# Shaping a minibinder against a NusG-like protein

An arginine projects from a strand of the target, a NusG-like N-terminal domain-containing protein from Bacteroidaceae, and both helices of a 91-residue minibinder reach it.

Target sequence: MVTIDEIAWYPLRITYSQEMKVKEYLDKEHIESFIPMRYVEKECQGKKTRQLVPAIHNLLFIHTCRKKIEEFKRFSLLSSKIRYIMDNNHVPTIVPDKQMMDFIAVAGTLNEHIMYVDPLEIHLKKGERVRVNGGIWEGVVGKFVRIKRGLRVVIAIEGVAAVATASLHPSLVDSIEKKEGFDE

Starting binder: MSKFSKEELIEILNTIYDKLEKLESKLKNFFRKKIRELAESDKLNEEEIRKLIKRYKAFEKKIDKLFEVLAKLYDAVNKYFERKKKKKKKK

A model of the two together, with the target as the first chain:
């Protein structure tokens, strides 16, 4: 069990889609955070431009201790703007470091072919746990499943978010089936 | 005339906040359990499971809206007592 002073990754819900403003505040406080991003096409004065926006509304991952999060929830400019995403036992979700790093490794590439998928939907897909053995996502661990037009490795953070790589040939993954590590 | 203090109002809002977090958690667990049961049945109920996920997403949006209302209430309480404090200092 993580103590109140231990640093961990916590997924948070952000009120009013203020993820970017919350991240600006956290950056000023020197607190690490991550927001999954994607490109969208926007039209400005008749011109089409590409703009980087949050891929999942109202989501920010913060890397800090619970004591600091409690301070933000009650006693800062972030009061009433953030809340924990709770796990199945009604305890703040903690993302294991490896899982979070793999999620960032895929999501942070901003590759046009990655996909954000519903974690509940990934539960339904048949697939084995694998490790990517080459390419830009070498070392990433996830579930190897078919999504739309290809086989992809999905990093699913249970109850929170899931990101899928671009389509990967089966030769680029190695099976690592584990009983304990197979839960969603 | 007896009125709630700022601290009393914030405490009420905190209680509502905690209840909403618990409700969100209970709904998530309910849908997860239901989807798992359908996925593990003898029949593949892919369309029924998709409908259930869509319903869960709709509930998730409603929960987000409730938290938006709550945030407006926190802001209103803070703004009211800031104005009251200014009037008191001015007089």
């Amino acid at each position: 069990m993580v103590t109140i002073d231990e640093i961990a990754w916590y997924p948070l819900r952000i009120t009013y889609s203020q993820e970017m403003k919350v991240k600006e505040y956290l950056d000023k406080e020197h607190i690490e955070s991550f927001i999954p991003m994607r490109y969208v096409e926007k039209e400005c004065q008749g011109k089409k431009t590409r703009q980087l926006v949050p891929a999942i509304h109202n989501l920010l991952f913060i890397h800090t201790c619970r004591k600091k999060i409690e301070e933000f929830k009650r006693f800062s400019l972030l009061s009433s703007k953030i809340r924990y995403i709770m796990d199945n036992n009604h305890v703040p979700t903690i993302v294991p470091d490896k899982q979070m790093m793999d999620f960032i490794a895929v999501a942070g590439t901003l590759n046009e072919h990655i996909m954000y998928v519903d974690p509940l939907e990934i539960h339904l897909k048949k697939g084995e746990r694998v490790r990517v053995n080459g390419g830009i996502w070498e070392g990433v661990v996830g579930k190897f499943v078919r999504i739309k037009r290809g086989l992809r490795v999905v990093i699913a953070i249970e109850g929170v978010a899931a990101v899928a790589t671009a389509s990967l040939h089966p030769s680029l993954v190695d099976s690592i089936e584990k009983k304990e590590g197979f839960d969603e | 005339m007896s009125k709630f203090s700022k601290e009393e109002l914030i405490e009420i809002l905190n209680t509502i906040y905690d209840k909403l977090e618990k409700l969100e958690s209970k709904l998530k667990n309910f849908f997860r359990k239901k989807i798992r049961e359908l996925a593990e049945s003898d029949k593949l109920n892919e369309e029924e499971i998709r409908k259930l996920i869509k319903r869960y997403k709709a509930f998730e949006k409603k929960i987000d809206k409730l938290f938006e209302v709550l945030a407006k209430l926190y802001d209103a309480v803070n703004k009211y007592f800031e104005r009251k404090k200014k009037k008191k200092k001015k007089k």

That arginine, Arg83, forms salt bridges with binder Glu24 and Asp64 and rests against binder Tyr17 and Phe67. Elsewhere, hydrophobic binder side chains cover target Leu120 and Leu124. All structures and binding effects here come from computation rather than measurement. Every mutation is made in the binder, on the best design so far, called the template.

## 1. p.Ala39Trp

What does a bulky ring in helix 1 do?

Prediction: Predicted affinity holds steady, and the template stays. Ala39 only grazes target Leu124, whereas tryptophan lies against both His123 and Leu124. The extra coverage brings no clear benefit.

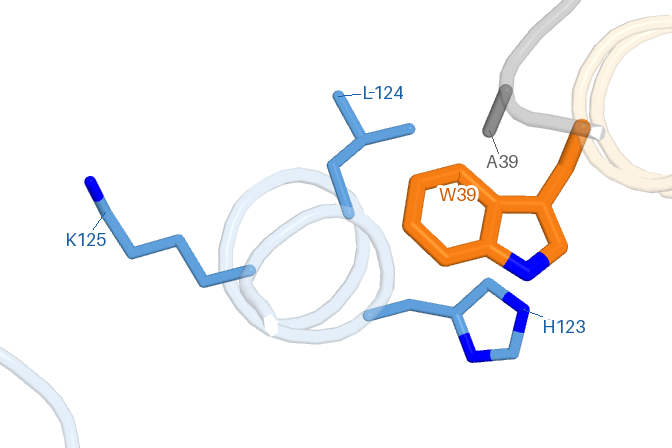
Close-up of p.Ala39Trp, with the old side chain gray, the new one orange, and target His123, Leu124 and Lys125 blue. Throughout, dashed lines are the polar contacts of just the one model drawn; a bond that most other predictions lack is treated as absent in the text.

## 2. p.Lys22Tyr/p.Arg32Lys/p.Lys57Leu/p.Ala71Glu

How do these changes across both helices fare?

Prediction: The mutant comes out far behind in the prediction and is dropped. In the template, Arg32 hydrogen-bonds to target Asn88, Lys57 pairs with target Asp118, and Ala71 touches target Tyr16. The mutant cannot be placed reliably on the target, so its contacts and the cause remain unknown.

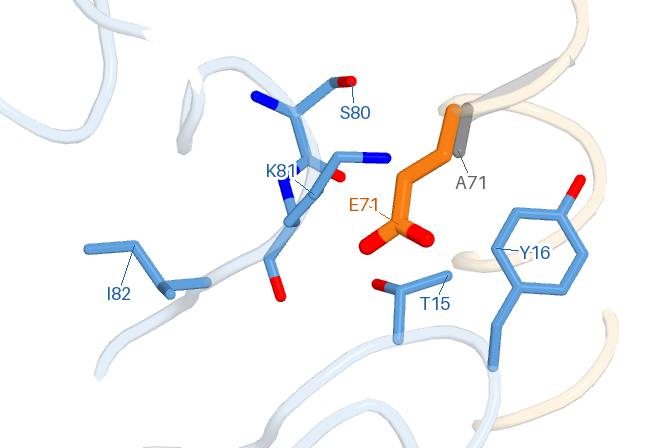
The p.Ala71Glu mutation, laid onto the template's pose, with target Thr15, Tyr16, Ser80 and Lys81.

## 3. p.Tyr17Gln

What follows when an amide replaces this helix 1 ring?

Prediction: Predicted affinity rises, and Gln17 enters the template. Tyrosine hydrogen-bonds to the backbone of target Ile82 and leans on Arg83, while glutamine merely brushes them. New contacts appear farther along the helix, with target Met86, His90 and Gly159, so the smaller side chain may let the helix settle better.

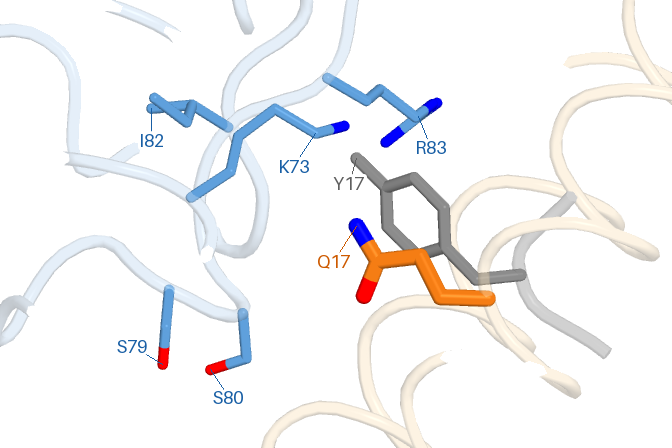
The p.Tyr17Gln mutation with target Lys73, Ser80, Ile82 and Arg83.

## 4. p.Lys57His

How does histidine compare with lysine here in helix 2?

Prediction: Histidine is predicted to boost binding and is kept. The salt bridge to target Asp118 becomes a hydrogen bond, and binder Ile53 gains contact with target Glu121. A full positive charge is apparently unnecessary opposite this aspartate.

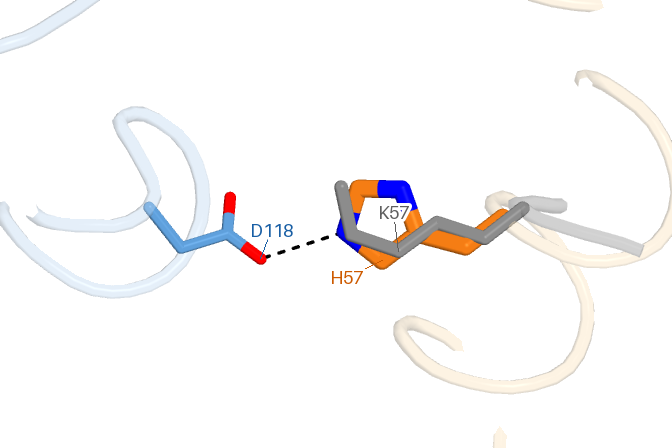
The p.Lys57His mutation with target Asp118.

## 5. p.Ile53Lys/p.Ile63Gln

What if two helix 2 isoleucines turn polar?

Prediction: Predicted affinity falls, so both isoleucines stay. Lys53 forms a salt bridge with target Glu121 but gives up isoleucine's packing against Leu120, and binder Arg50 loses its own bridge to Glu121. Position 63 hardly reaches target Arg83 either way. Lost hydrophobic contact is a plausible cause, though neither mutation is tested alone.

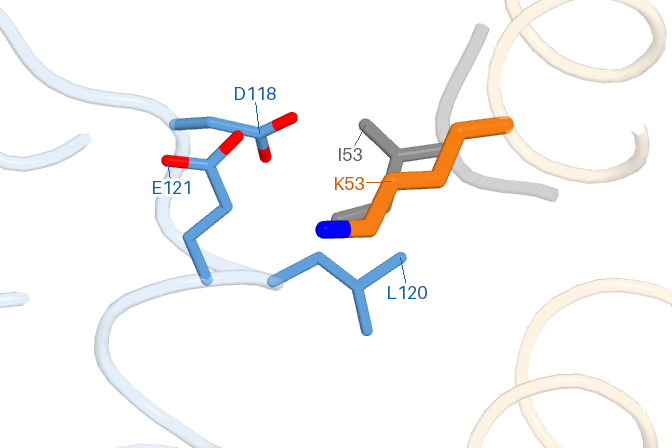
The p.Ile53Lys mutation with target Asp118, Leu120 and Glu121.

## 6. p.Ala39Leu/p.Tyr56Asp/p.Glu68Ala/p.Ala71Asp

Where does this mix of charge and size changes land?

Prediction: It lands far behind in the prediction and is discarded. Asp56 abandons tyrosine's contact with target Leu120, and Ala68 lacks the earlier backbone hydrogen bond to target Tyr16. Asp71 trades Tyr16 for polar bonds with target Gln18, Ser80 and Lys81, while Leu39 reaches target His123. Uncovering Leu120 may outweigh these gains, but the effects cannot be separated.

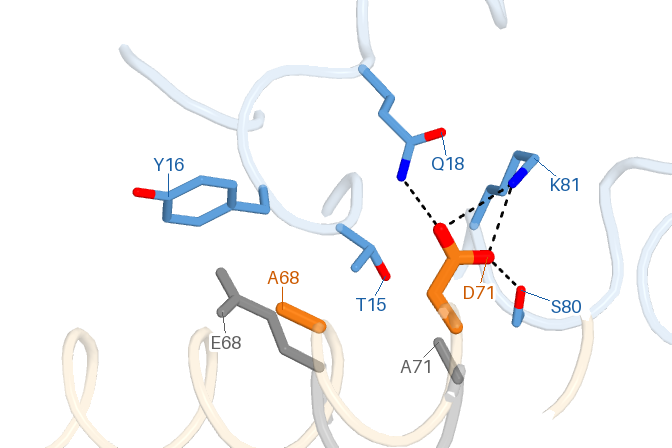
The p.Glu68Ala/p.Ala71Asp mutations with target Tyr16, Gln18, Ser80 and Lys81.

## 7. p.Lys22Arg

Does the choice of basic side chain matter here in helix 1?

Prediction: The mutant draws level in the prediction, and Lys22 remains. Lysine has no lasting partner, whereas arginine lies against target His90 and hydrogen-bonds to it. That bond may be worth little more than the bonds to water it replaces.

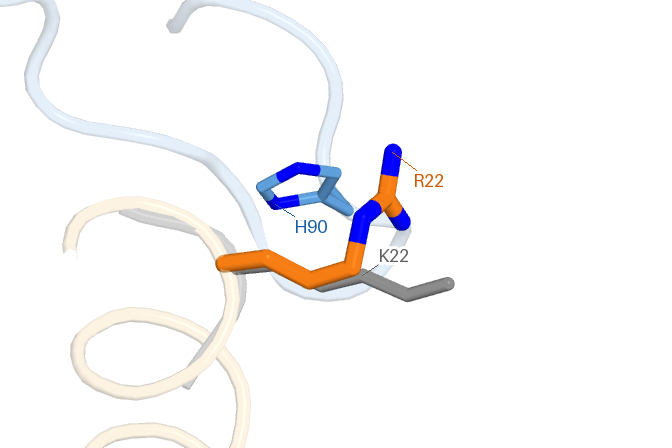
The p.Lys22Arg mutation with target His90.

## 8. p.Lys26Glu/p.Arg32Asn

What happens when helix 1 becomes less positive?

Prediction: The pair comes out ahead in the prediction and joins the template. Glu26 reaches target His90, where lysine has no stable contact. Asn32 gives up arginine's hydrogen bond to target Asn88 and its contact with Gly159, whose backbone now bonds to binder Lys28. The shorter residue may make room for Lys28, though either mutation could be responsible.

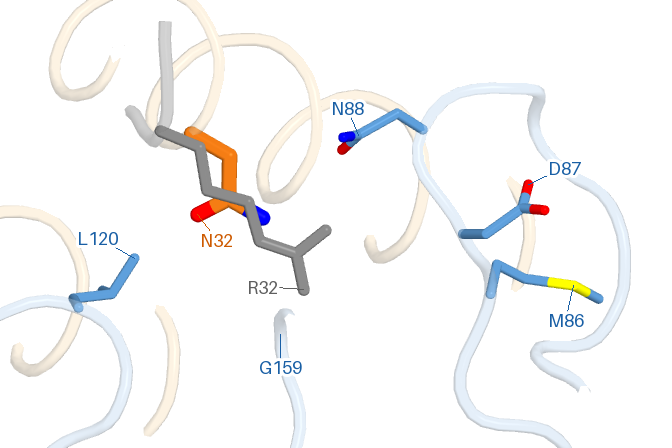
The p.Arg32Asn mutation with target Asn88, Leu120 and Gly159.

## 9. p.Glu21Ala/p.Asn29Asp/p.Ile49Tyr/p.Arg50Leu

What results from two interface changes in each helix?

Prediction: Predicted affinity falls sharply, and none is kept. Ala21 loses the salt bridge to target Lys73, and Leu50 the one to target Glu121. Asp29 retains target His90 but leaves Asn88, while Tyr49 still meets target Leu124. The broken charge pairs are reasonable suspects, although no mutation is isolated.

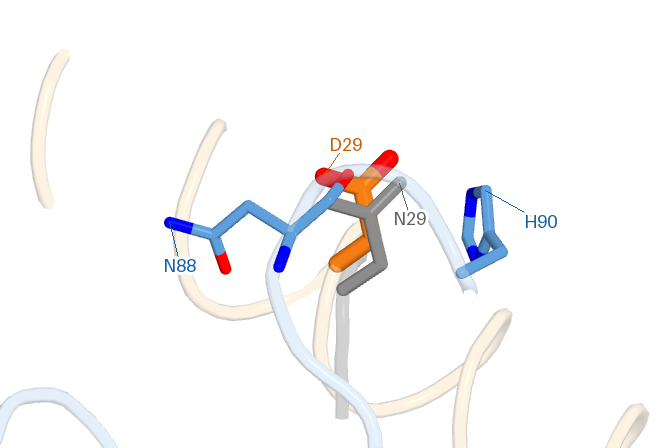
The p.Asn29Asp mutation with target Asn88 and His90.

## 10. p.Lys22Ile

How does a branched hydrophobic residue do at this helix 1 position?

Prediction: Predicted binding barely moves, and the template stands. Neither lysine nor isoleucine holds a contact with the target here, which suggests a tolerant position.

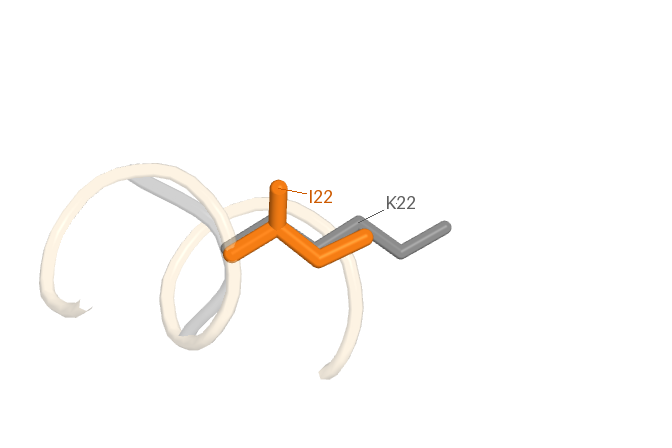
The p.Lys22Ile mutation, with no target residue near enough to draw.

## 11. p.Asn14Leu/p.Glu60Arg

What does a helix 1 leucine do alongside a helix 2 charge reversal?

Prediction: Predicted affinity stays about the same, so neither is adopted. Unlike asparagine, Leu14 rests on target Arg74. Arg60 presses against target Arg13, which glutamate only skims, but brings positive charge near both Arg13 and Arg83. Packing and repulsion may cancel, or both may be minor.

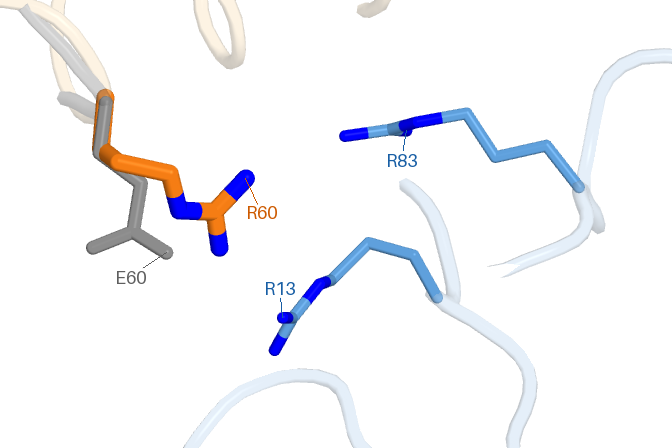
The p.Glu60Arg mutation with target Arg13 and Arg83.

## 12. p.Glu21Leu/p.Ile49Leu

What if each helix receives a leucine?

Prediction: The pair is predicted to diminish binding and is set aside. Leu49 preserves the contact with target Leu124. Leu21 still touches target Arg83 but cannot pair with Lys73. This points to binder Glu21's charge, as mutant 9 does, though both mutants also alter Ile49.

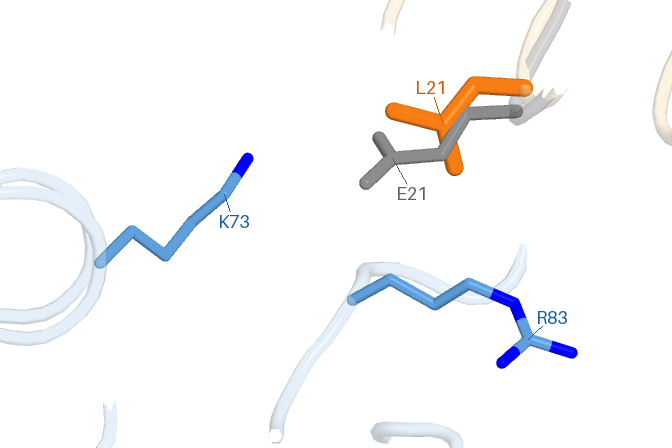
The p.Glu21Leu mutation with target Lys73 and Arg83.

## 13. p.Asn14Leu/p.Lys28Trp/p.Ala71Gly/p.Tyr74Ile

How do three hydrophobic replacements and a glycine fare?

Prediction: They come out ahead in the prediction, and all enter the template. In helix 1, Trp28 exchanges lysine's hydrogen bonds to the target backbone for broader packing over Leu120, Glu158 and Gly159. Leu14 settles against target Lys73 and Arg74, and binder Gln17 gains hydrogen bonds nearby. In helix 2, Gly71 releases target Tyr16, while Ile74 touches target Ser79 as well as Ser80. Wider nonpolar contact probably helps, but the credit belongs to the set.

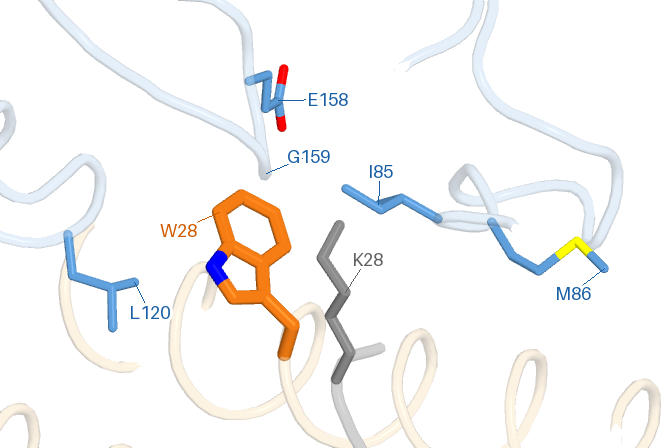
The p.Lys28Trp mutation with target Met86, Leu120, Glu158 and Gly159.

## 14. p.Glu60Thr

What comes of removing this helix 2 charge?

Prediction: Modelled binding is essentially unchanged, and Glu60 stays. Glutamate scarcely reaches target Arg13, and threonine has no lasting contact. Together with mutant 11, this suggests that position 60 contributes little.

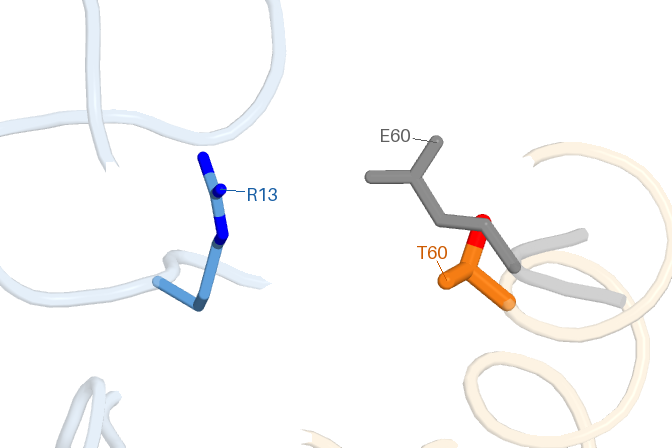
The p.Glu60Thr mutation with target Arg13.

## 15. p.Arg50Tyr/p.Phe59Lys

What if helix 2 gains one ring and loses another?

Prediction: The mutant roughly ties in the prediction and is not carried forward. Tyr50 replaces the salt bridge to target Glu121 with packing and still covers Leu124, which may compensate. Position 59 stays out of contact with either side chain.

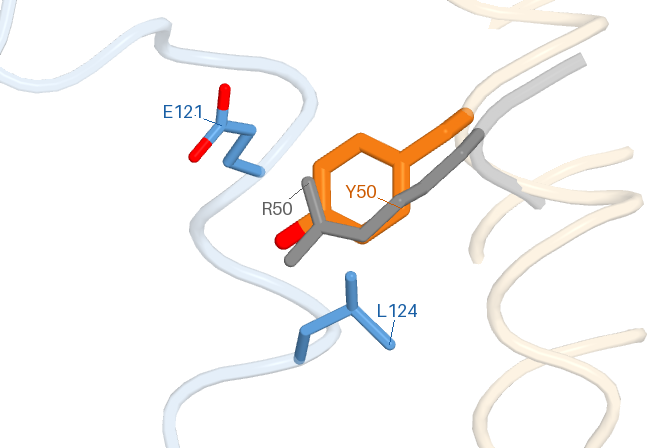
The p.Arg50Tyr mutation with target Glu121 and Leu124.

## What this target wants

The best design is mutant 13, which comes out far ahead of the start in the prediction, with a confidently modelled interface. It carries p.Asn14Leu/p.Tyr17Gln/p.Lys26Glu/p.Lys28Trp/p.Arg32Asn/p.Lys57His/p.Ala71Gly/p.Tyr74Ile.

Final binder: MSKFSKEELIEILLTIQDKLEKLESELWNFFNKKIRELAESDKLNEEEIRKLIKRYHAFEKKIDKLFEVLGKLIDAVNKYFERKKKKKKKK

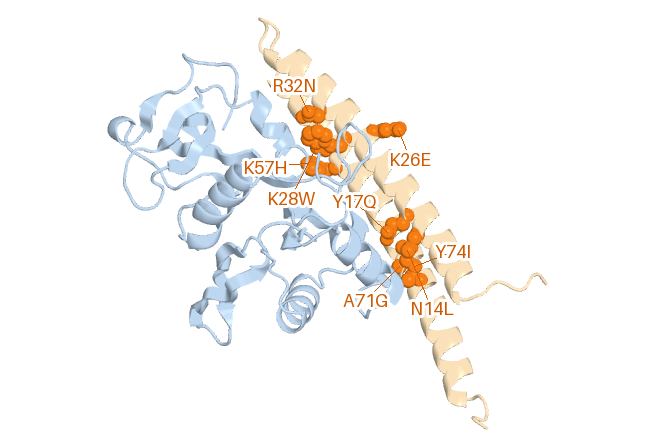
The final complex, with the target pale blue, the binder pale orange, and side chains that differ from the start as orange spheres.

Around the target's basic residues, the predictions favor acidic partners: binder Glu24 and Asp64 at Arg83, where Phe67 also packs, and Glu21 at Lys73. Of these, only Glu21 is probed by mutation. The clearest single preferences are for hydrogen-bonding side chains, glutamine over tyrosine at binder position 17 and histidine over lysine at 57, facing target Asp118.

Over target Leu120 and Leu124, the predictions favor hydrophobic cover from binder Trp28, Ile35, Ile49, Ile53 and Tyr56. Support for Trp28, as for binder Leu14, Glu26, Asn32, Gly71 and Ile74, comes only from combinations. Single changes at binder positions 22, 39 and 60 make little predicted difference, even when they add contacts.

The combined mutants argue, less certainly, against removing the binder's acid at 21, placing charge at 53 or 56, and adding an acid at 71.